# A helical minibinder against a Saprospiraceae sigma factor

## The starting interface

The starting design is an 84-residue minibinder that lays two helices against a sigma-70 family RNA polymerase sigma factor from a Saprospiraceae bacterium. The target sequence used here may be a single domain of that protein. All structures and binding outcomes described below are computed, not measured.

Target sequence: MKPEELEALDLLRQEFKLEFAADPDLNQIIEQLADQVAYYLEHKPDLLFSYFYRMDIDEQDVAHVLNFPQEEPVNILLAKMIFYRQVARAQTKLHYRQSPIEWDFQDDPYSS

Starting binder sequence: NLSPDEIVEHAARTYRELADAQAARIARRAAAGEIEDEEAELRASKRRLYEVLVRRLLKRKKELGISDEEFEEMLREFREAISQ

The predicted pose of the binder on its target:
């Protein structure tokens, strides 16, 4: 995996409490993230949409996935948007060598 | 643009996709001893997903100017589609 993808995985692993048995490929990462997205869509949609906003994920892109038929399940597509947005953020951090404060779902009762 | 029938079909497909993902998650947690009553969790999950998708359909009604009469029929069709 590229360095920015490894950084994104590390951040998302904490934020969404992802667990892998071994070195995951990108499909395994997306699938586990998609399971968590499905959970948040059901249980805490306001937190998920607030996360999209804080991550600067275009709300029109999210609405498009939710409103129009796609070739992939909705949770998979939203997970891809989250993952690749984190990759883009990681690229920016590596370029500027900064460590901004990251939001996560640590107060989520499910993670306890 | 989607017709009302296509909107309902999409909503029902989305409901099933999310319900399948949550059923698998509930089953894994039940096998790990984290859930006391698996059947109750499944019923609660389906109820919450129904409410999520109805809220999405209400938003689409407003965006597209769908009449109250047509929307009530859309909800009836949606309920039928997901009860199978």
């Amino acid at each position: 995996m590229k360095p920015e993808e490894l950084e994104a995985l590390d951040l998302l692993r904490q934020e969404f409490k992802l667990e892998f048995a071994a070195d995951p490929d990108l499909n395994q990462i997306i699938e586990q993230l998609a399971d968590q997205v499905a959970y948040y869509l059901e249980h805490k949609p306001d937190l998920l949409f607030s996360y999209f906003y804080r991550m600067d994920i275009d709300e029109q892109d999210v609405a498009h996935v939710l409103n129009f038929p796609q070739e992939e399940p909705v949770n998979i597509l939203l997970a891809k948007m989250i993952f690749y947005r984190q990759v883009a953020r990681a690229q920016t951090k590596l370029h500027y060598r900064q460590s901004p404060i990251e939001w996560d779902f640590q107060d989520d009762p499910y993670s306890s | 643009n989607l017709s009302p029938d296509e909107i309902v079909e999409h909503a029902a497909r989305t409901y099933r996709e999310l319900a399948d993902a949550q059923a698998a998650r509930i089953a894994r947690r039940a096998a790990a001893g984290e859930i006391e009553d698996e059947e109750a969790e499944l019923r609660a999950s389906k109820r919450r997903l129904y409410e999520v998708l109805v809220r999405r359909l209400l938003k689409r009604k407003k965006e597209l100017g769908i009449s109250d009469e047509e929307f009530e029929e859309m909800l009836r069709e949606f309920r039928e589609a997901i009860s199978q």

In the middle of the interface, Leu18 of the binder's first helix rests on a nonpolar patch formed by target Ala38, Leu41 and Val74. Beside it, target Glu42 is surrounded by binder Gln22 and by Ser45, Arg48 and Leu49 of the second helix. At one end, binder Leu2, His10, Arg56 and Arg60 meet the target from Leu66 to Pro69, where a helix gives way to a loop. At the other, binder Arg28 pairs with target Asp35.

Each variant is made from, and compared with, the best design so far, called the working design.

## The two ends of the site

R56E reverses the charge of a second-helix arginine that lies against target Leu66 and hydrogen bonds to Asn67. Predicted affinity decreases sharply, and the mutation is dropped. The binder can no longer be placed reliably, perhaps because a carboxylate is a poor neighbour for a leucine on an already acidic target.

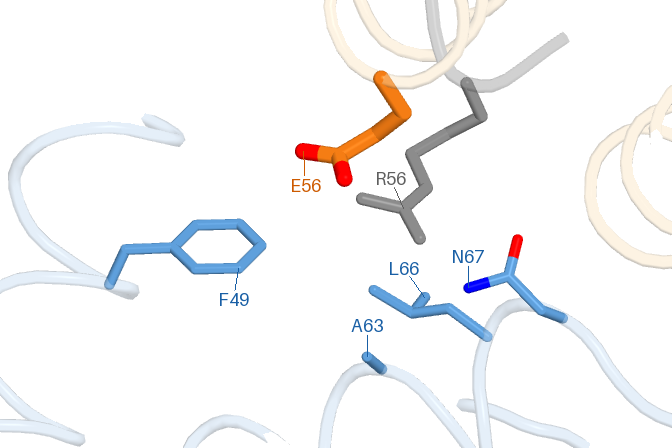
R56E beside target Ala63, Leu66 and Asn67, with the old side chain in gray, the new one in orange and target residues in blue. Only one of the repeated predictions is pictured each time, with dashes for its possible hydrogen bonds; a bond that most other predictions lack is treated as absent in the text.

R28E makes the same exchange on the first helix, where the arginine forms a salt bridge with target Asp35. The calculation strongly disfavors it, and Arg28 stays. No dependable binding mode emerges, and repulsion between the new glutamate and the target aspartate is a likely cause.

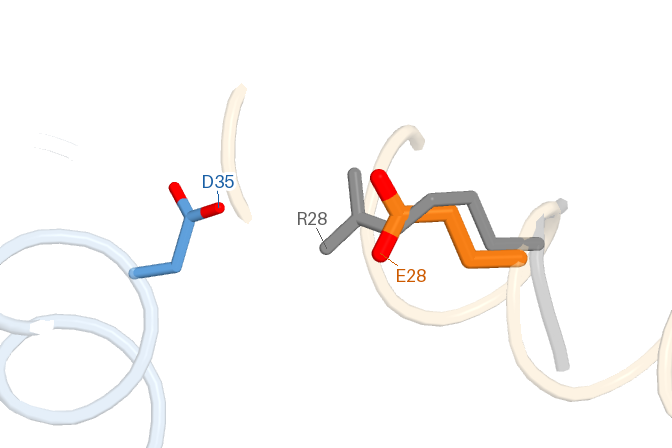
R28E near target Asp35, with the variant laid onto the earlier design's pose.

R28M gives that same partner of target Asp35 an uncharged, flexible side chain. Predicted affinity is essentially unchanged, and the starting design remains in place. Methionine makes no lasting contact with the target, which suggests that the salt bridge is dispensable and that the trouble with glutamate lies in its negative charge.

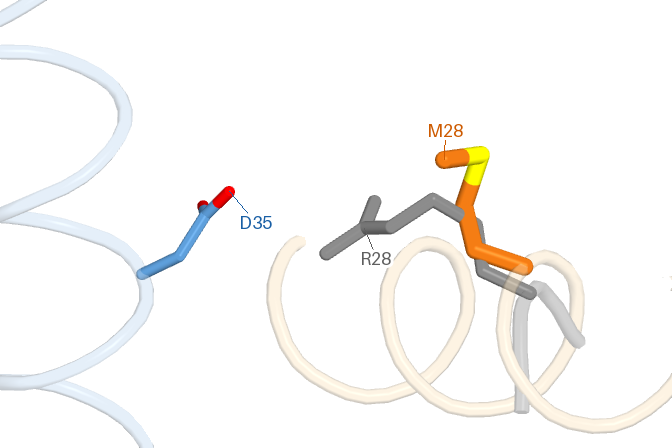
R28M and target Asp35.

## Around target Glu42

L49F puts an aromatic ring in place of the second-helix leucine that touches target Glu42. The modelled interface deteriorates, so leucine is retained. The variant's position on the target is uncertain; a larger, more rigid side chain may fit poorly among the residues gathered around the glutamate.

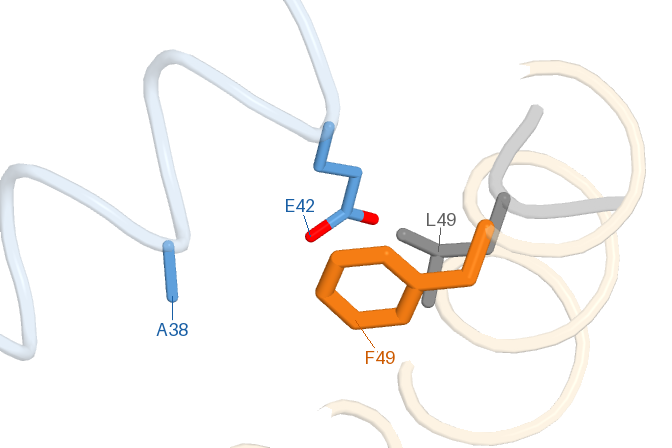
L49F near target Ala38 and Glu42.

Q22R changes the glutamine that leans on target Glu42 from the first helix. Predicted affinity increases greatly, and this variant becomes the working design. Binder Arg22 forms a salt bridge with target Glu42 and also lies along Ala38 and Tyr39. Its complementary charge and longer reach probably outweigh the contacts lost elsewhere, those of binder His10 with target Pro69 and binder Arg25 with target Tyr39.

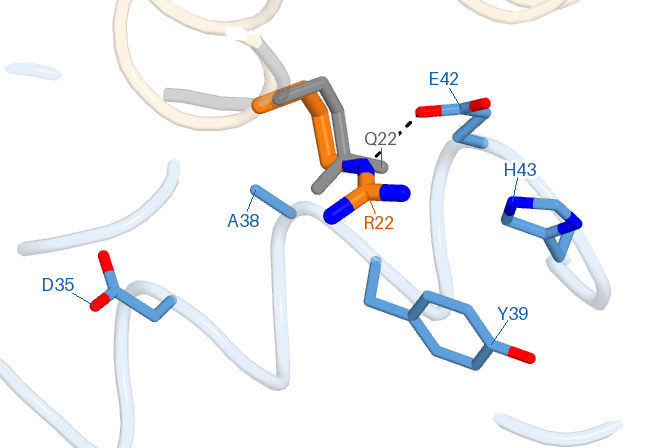
Q22R among target Ala38, Tyr39, Glu42 and His43.

## From target Leu66 to Val74

H10L+R13T+E17F+R56H alters a set of polar contacts. On the first helix, binder His10, Arg13 and Glu17 hydrogen bond to the backbone of target Leu66, Gln70 and Val74, respectively, while binder Arg56 meets target Leu66 and Asn67. The combination is expected to reduce affinity severely and is set aside. It yields no trustworthy complex. Leucine and phenylalanine side chains cannot hydrogen bond to the target backbone, which may matter, but no single mutation can be blamed.

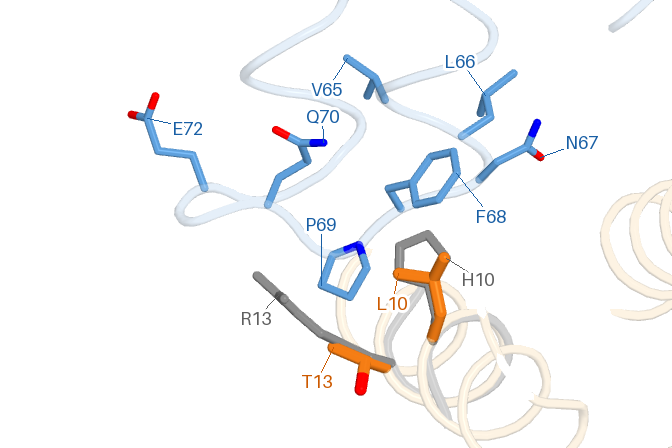
H10L and R13T near target Leu66 to Gln70, with the variant superimposed on the earlier design's pose.

R60Y replaces a second-helix arginine that rests against target Asn67. The modelled interface deteriorates markedly, and Arg60 is kept. The tyrosine hydrogen bonds to target Asn67, while binder His10 regains target Pro69 and gives up its bond to the Leu66 backbone, which now bonds to binder Thr14. These modest exchanges do not explain so large a penalty.

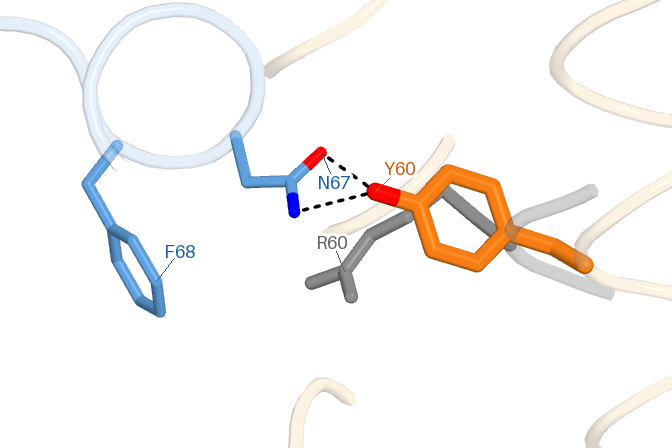
R60Y beside target Asn67 and Phe68.

H10N shortens the first-helix residue that bonds to the backbone of target Leu66 and touches Asn67 and Phe68. This mutation is favored by the calculation and joins Q22R in the working design. Binder Asn10 bonds to the backbone of target Asn67 and touches Pro69. Nearby, binder Arg13 gains contact with target Pro69 and binder Thr14 bonds to the target's Leu66 backbone, while binder Leu2, Thr14 and Arg60 lose their packing against target Pro69, Val74 and Asn67, respectively. A compact amide may suit this backbone better than a histidine ring, although the shifts around it could also contribute.

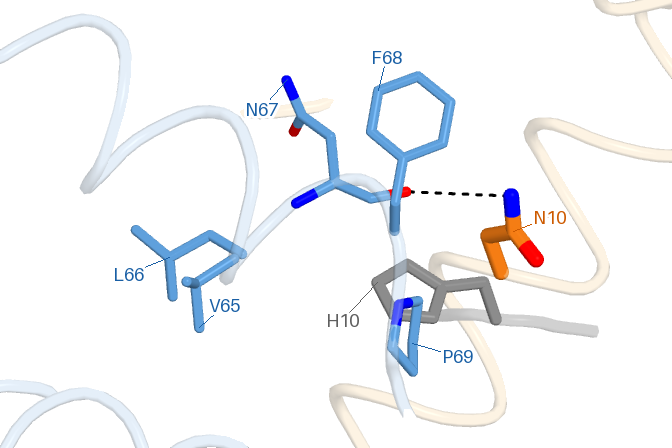
H10N alongside target Leu66, Asn67, Phe68 and Pro69.

E17Q removes the charge from a first-helix glutamate that touches target Pro73 and hydrogen bonds to the Val74 backbone. The calculation shows no real preference, and Glu17 remains. Glutamine preserves these contacts, with some rearrangement at binder positions 10, 13, 14 and 18. The ability to accept a hydrogen bond therefore seems more relevant here than charge.

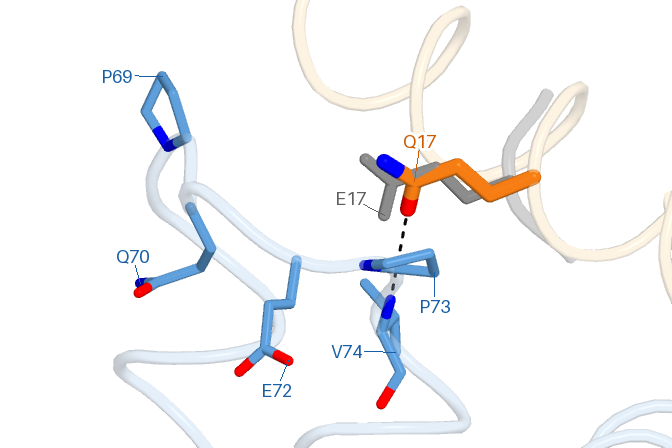
E17Q near target Glu72, Pro73 and Val74.

## The central helix face and the neighbouring loop

S45N enlarges the second-helix serine that hydrogen bonds to target Glu42. A large decrease in predicted affinity follows, and the serine is kept. The variant has no well-defined placement on the target. Asparagine can also donate a hydrogen bond, so its extra bulk or different geometry is the likelier difficulty.

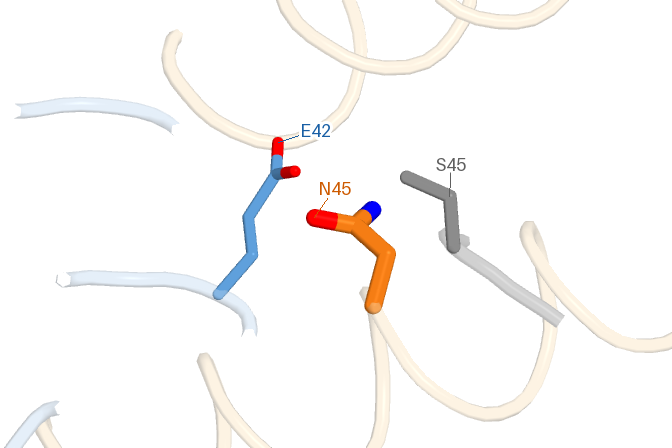
S45N and target Glu42.

E17W+R48F+R56Y+K59L exchanges charged residues for aromatic or aliphatic ones. Binder Glu17 contacts target Pro73 and Val74, and binder Arg48 forms a salt bridge with target Glu42 and a hydrogen bond with His43. Farther along the second helix, Arg56 touches target Leu66, and binder Lys59 pairs with target Glu59. The variant is heavily disfavored by the calculation and goes no further. No reliable complex is obtained. Losing the polar bonds of binder Arg48 is one plausible cause, but its effect cannot be separated from the others.

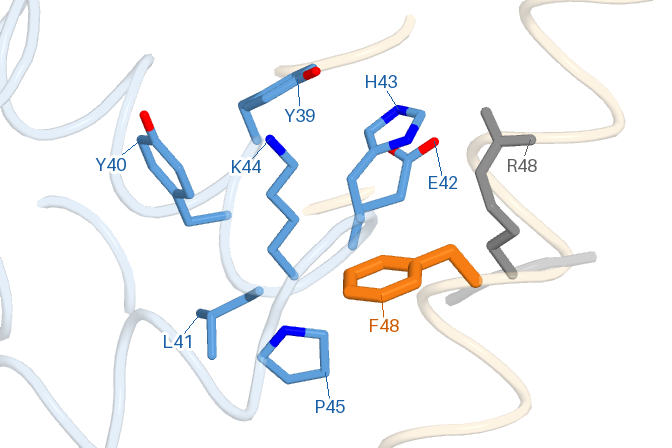
R48F near target Tyr39, Glu42 and His43, with the variant laid onto the earlier design's pose.

N10I places a branched hydrocarbon where the binder's asparagine bonds to the backbone of target Asn67 and touches Pro69. Predicted affinity decreases steeply, leaving Asn10 in the working design. The bound arrangement becomes uncertain. Histidine and asparagine can both hydrogen bond to the target backbone from this position, whereas isoleucine cannot, which points to a need for a polar side chain.

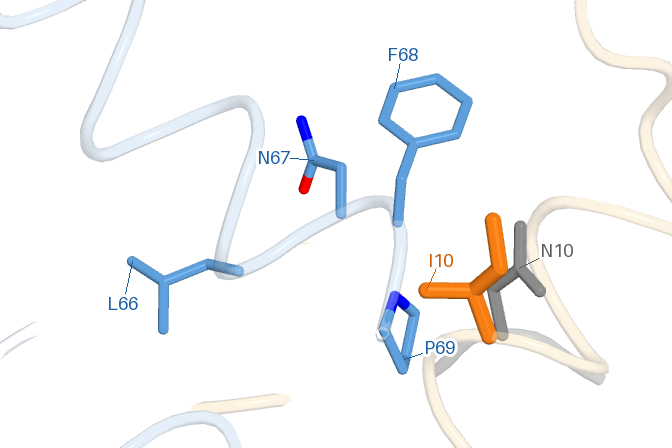
N10I beside target Leu66 to Pro69, with the variant overlaid on the earlier design's pose.

S45A removes the hydroxyl through which binder Ser45 bonds to target Glu42. The mutation is expected to reduce affinity greatly and is not adopted. The calculation again fails to settle on a binding mode. Crowding is an unlikely explanation for a smaller side chain, so the hydrogen bond itself appears important.

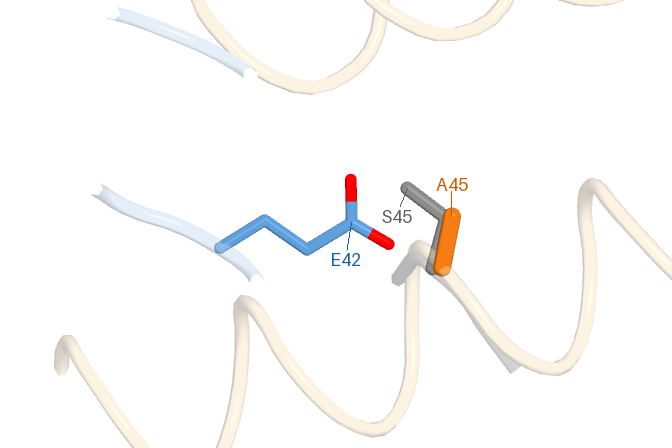
S45A and target Glu42.

A21G+R22Q+R48A+L49Q changes much of the binder's central surface. Binder Ala21 only grazes target Ala38 and Asn75, whereas binder Arg22 and Arg48 form salt bridges with target Glu42 and binder Leu49 lies against it. The modelled interface deteriorates badly, and none of the mutations is kept. There is no credible complex to inspect. The variant reverses the favorable Q22R and removes the other arginine at the glutamate, and glycine may also loosen the first helix, though the share of each is unknown.

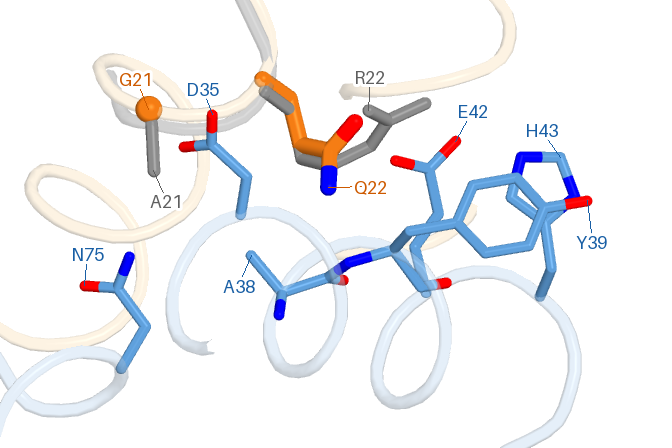
R22Q and A21G near target Ala38, Tyr39, Glu42 and Asn75, with the variant laid onto the earlier design's pose.

## The nonpolar contacts and their borders

E17D+L18F+R22Y+R28K runs along the first helix. Binder Glu17 bonds to the backbone of target Val74, binder Leu18 sits on target Ala38, Leu41 and Val74, and binder Arg22 and Arg28 pair with target Glu42 and Asp35, respectively. Predicted affinity decreases by a wide margin, so the working design stands.

In this variant, binder Asp17 keeps the backbone bond, and binder Phe18 spreads onto target Val37 and Asn75. Binder Tyr22 bonds to the backbone of target Ala38 but cannot form a salt bridge with Glu42, and binder Lys28 finds no stable partner. Hydrogen bonds from binder Arg48 to target His43 and from binder Arg13 to target Gln70 also disappear. Given the effect of Q22R alone, the loss of Arg22 is a reasonable suspect, though it is not isolated here. The wider reach of phenylalanine does not rescue the combination.

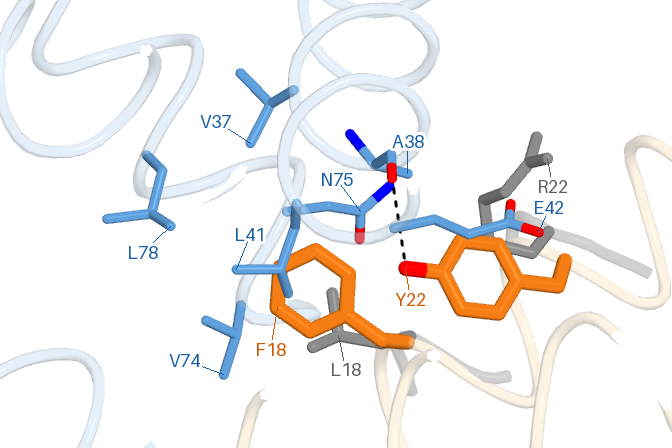
L18F and R22Y among target Val37, Ala38, Leu41, Glu42, Val74 and Asn75.

T14V+R16H+R25Q+R56I involves both helices. Binder Thr14 bonds to the backbone of target Leu66, binder Arg16 has no regular target partner, binder Arg25 only brushes target Asp35, and binder Arg56 rests on target Leu66. Together the mutations are expected to enhance affinity, and all four enter the working design.

Binder Val14 now lies against target Val74, and binder Ile56 maintains the contact with target Leu66. Binder Gln25 touches target Asp35 and bonds to its backbone, while binder His16 remains without a steady contact. At the loop, binder Asn10 adds a bond to the backbone of target Leu66 and shifts its packing from Pro69 to Phe68. Binder Leu2 recovers target Pro69 as binder Arg13 releases target Pro69 and Gln70. Matching nonpolar side chains to nonpolar target residues may explain the gain, as may the new backbone bonds, but the credit belongs to the set.

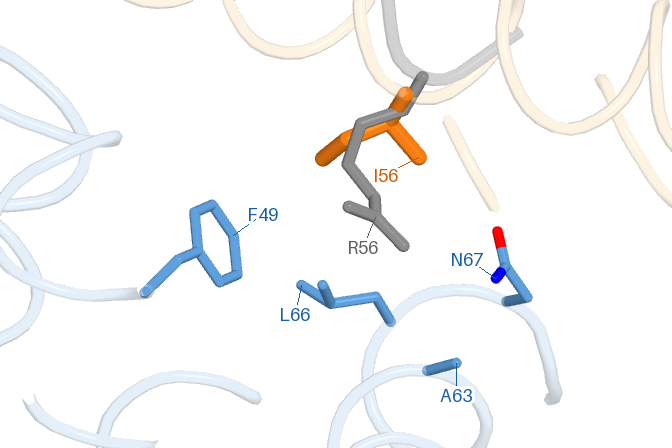
R56I beside target Phe49, Ala63, Leu66 and Asn67.

## Partners of the target's acidic residues

R28Y substitutes an aromatic side chain for the binder arginine paired with target Asp35. Predicted affinity holds about level, and the mutation is not taken up. Tyrosine makes no persistent target contact. Like methionine before it, it suggests that this salt bridge at the rim contributes little.

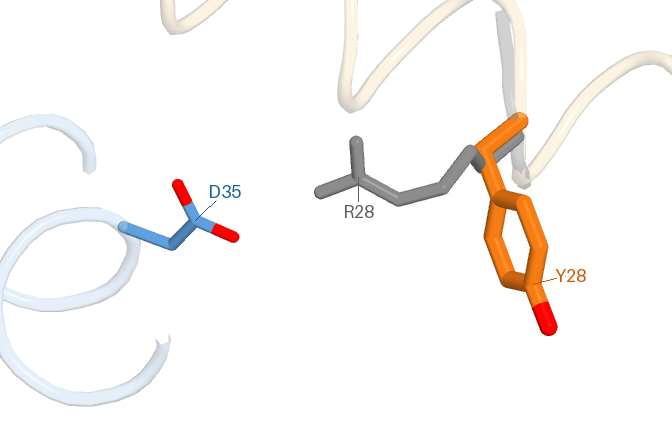
R28Y and target Asp35.

K59R keeps the positive charge of the second-helix lysine that forms a salt bridge with target Glu59. The calculation neither favors nor disfavors the change, so lysine stays. Arginine does not maintain the pairing. That this costs so little may reflect competition from water, which often weakens salt bridges at the edge of an interface.

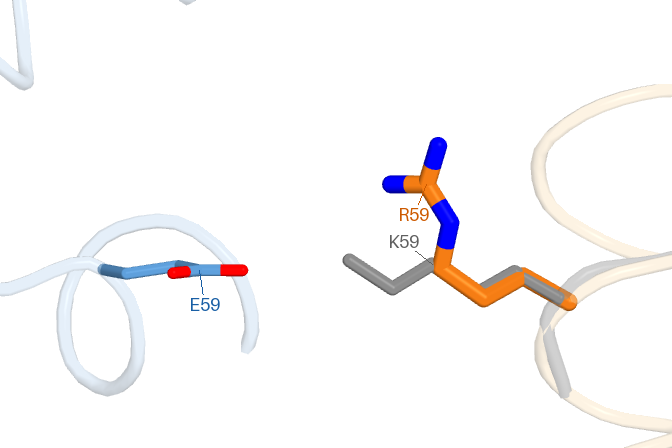
Binder mutation K59R and target Glu59.

S45R brings a long, positively charged side chain to the position where binder Ser45 hydrogen bonds to target Glu42. It is strongly disfavored by the calculation, and serine is retained. No convincing bound arrangement is found. Although the charge complements the glutamate, there is probably too little room for arginine. Taken with the asparagine and alanine variants, this suggests that the position needs both small size and a hydroxyl.

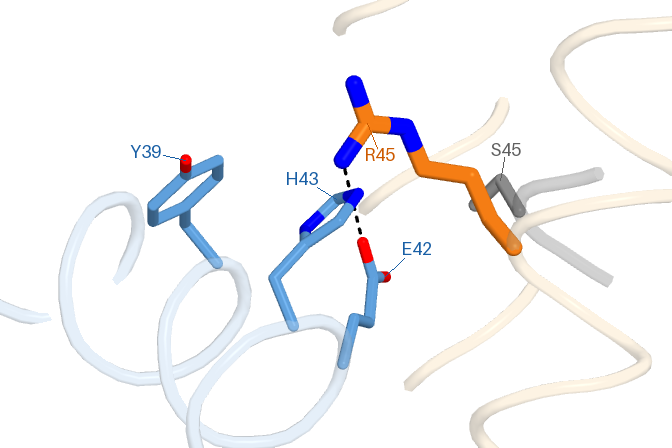
S45R near target Tyr39, Glu42 and His43.

## The interface as a whole

The best design overall carries H10N+T14V+R16H+Q22R+R25Q+R56I. Its predicted affinity is far higher than that of the starting design, and its interface is modelled with confidence.

Final binder sequence: NLSPDEIVENAARVYHELADARAAQIARRAAAGEIEDEEAELRASKRRLYEVLVRILLKRKKELGISDEEFEEMLREFREAISQ

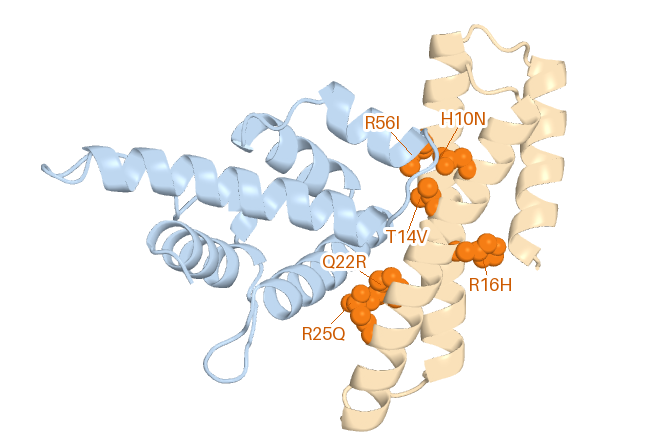
The whole final complex, with the target in pale blue, the binder in pale orange and the side chains that differ from the start as orange spheres.

Above all, the predictions favor a binder that surrounds target Glu42 with well-fitted polar partners. Arginine at binder position 22 gives the clearest gain, and serine at 45 is strongly preferred to every replacement tried. Leucine is preferred to phenylalanine at 49. Binder Arg48 completes the group by bridging target Glu42 and His43, although it is changed only in combinations.

Toward the target loop, the predictions favor side chains that hydrogen bond to backbone: asparagine at binder position 10, and glutamate or glutamine at 17. Aliphatic residues at binder positions 14, 18 and 56 cover target Ala38, Leu41, Leu66 and Val74, and binder Gln25 reaches the backbone of target Asp35, though none of these choices is shown to help on its own. The salt bridges from binder positions 28 and 59 appear optional.

The changes to avoid, according to the calculations, are glutamate at binder positions 28 and 56, a nonpolar residue at 10, tyrosine at 60, and mutations that crowd target Glu42 or strip away its polar partners.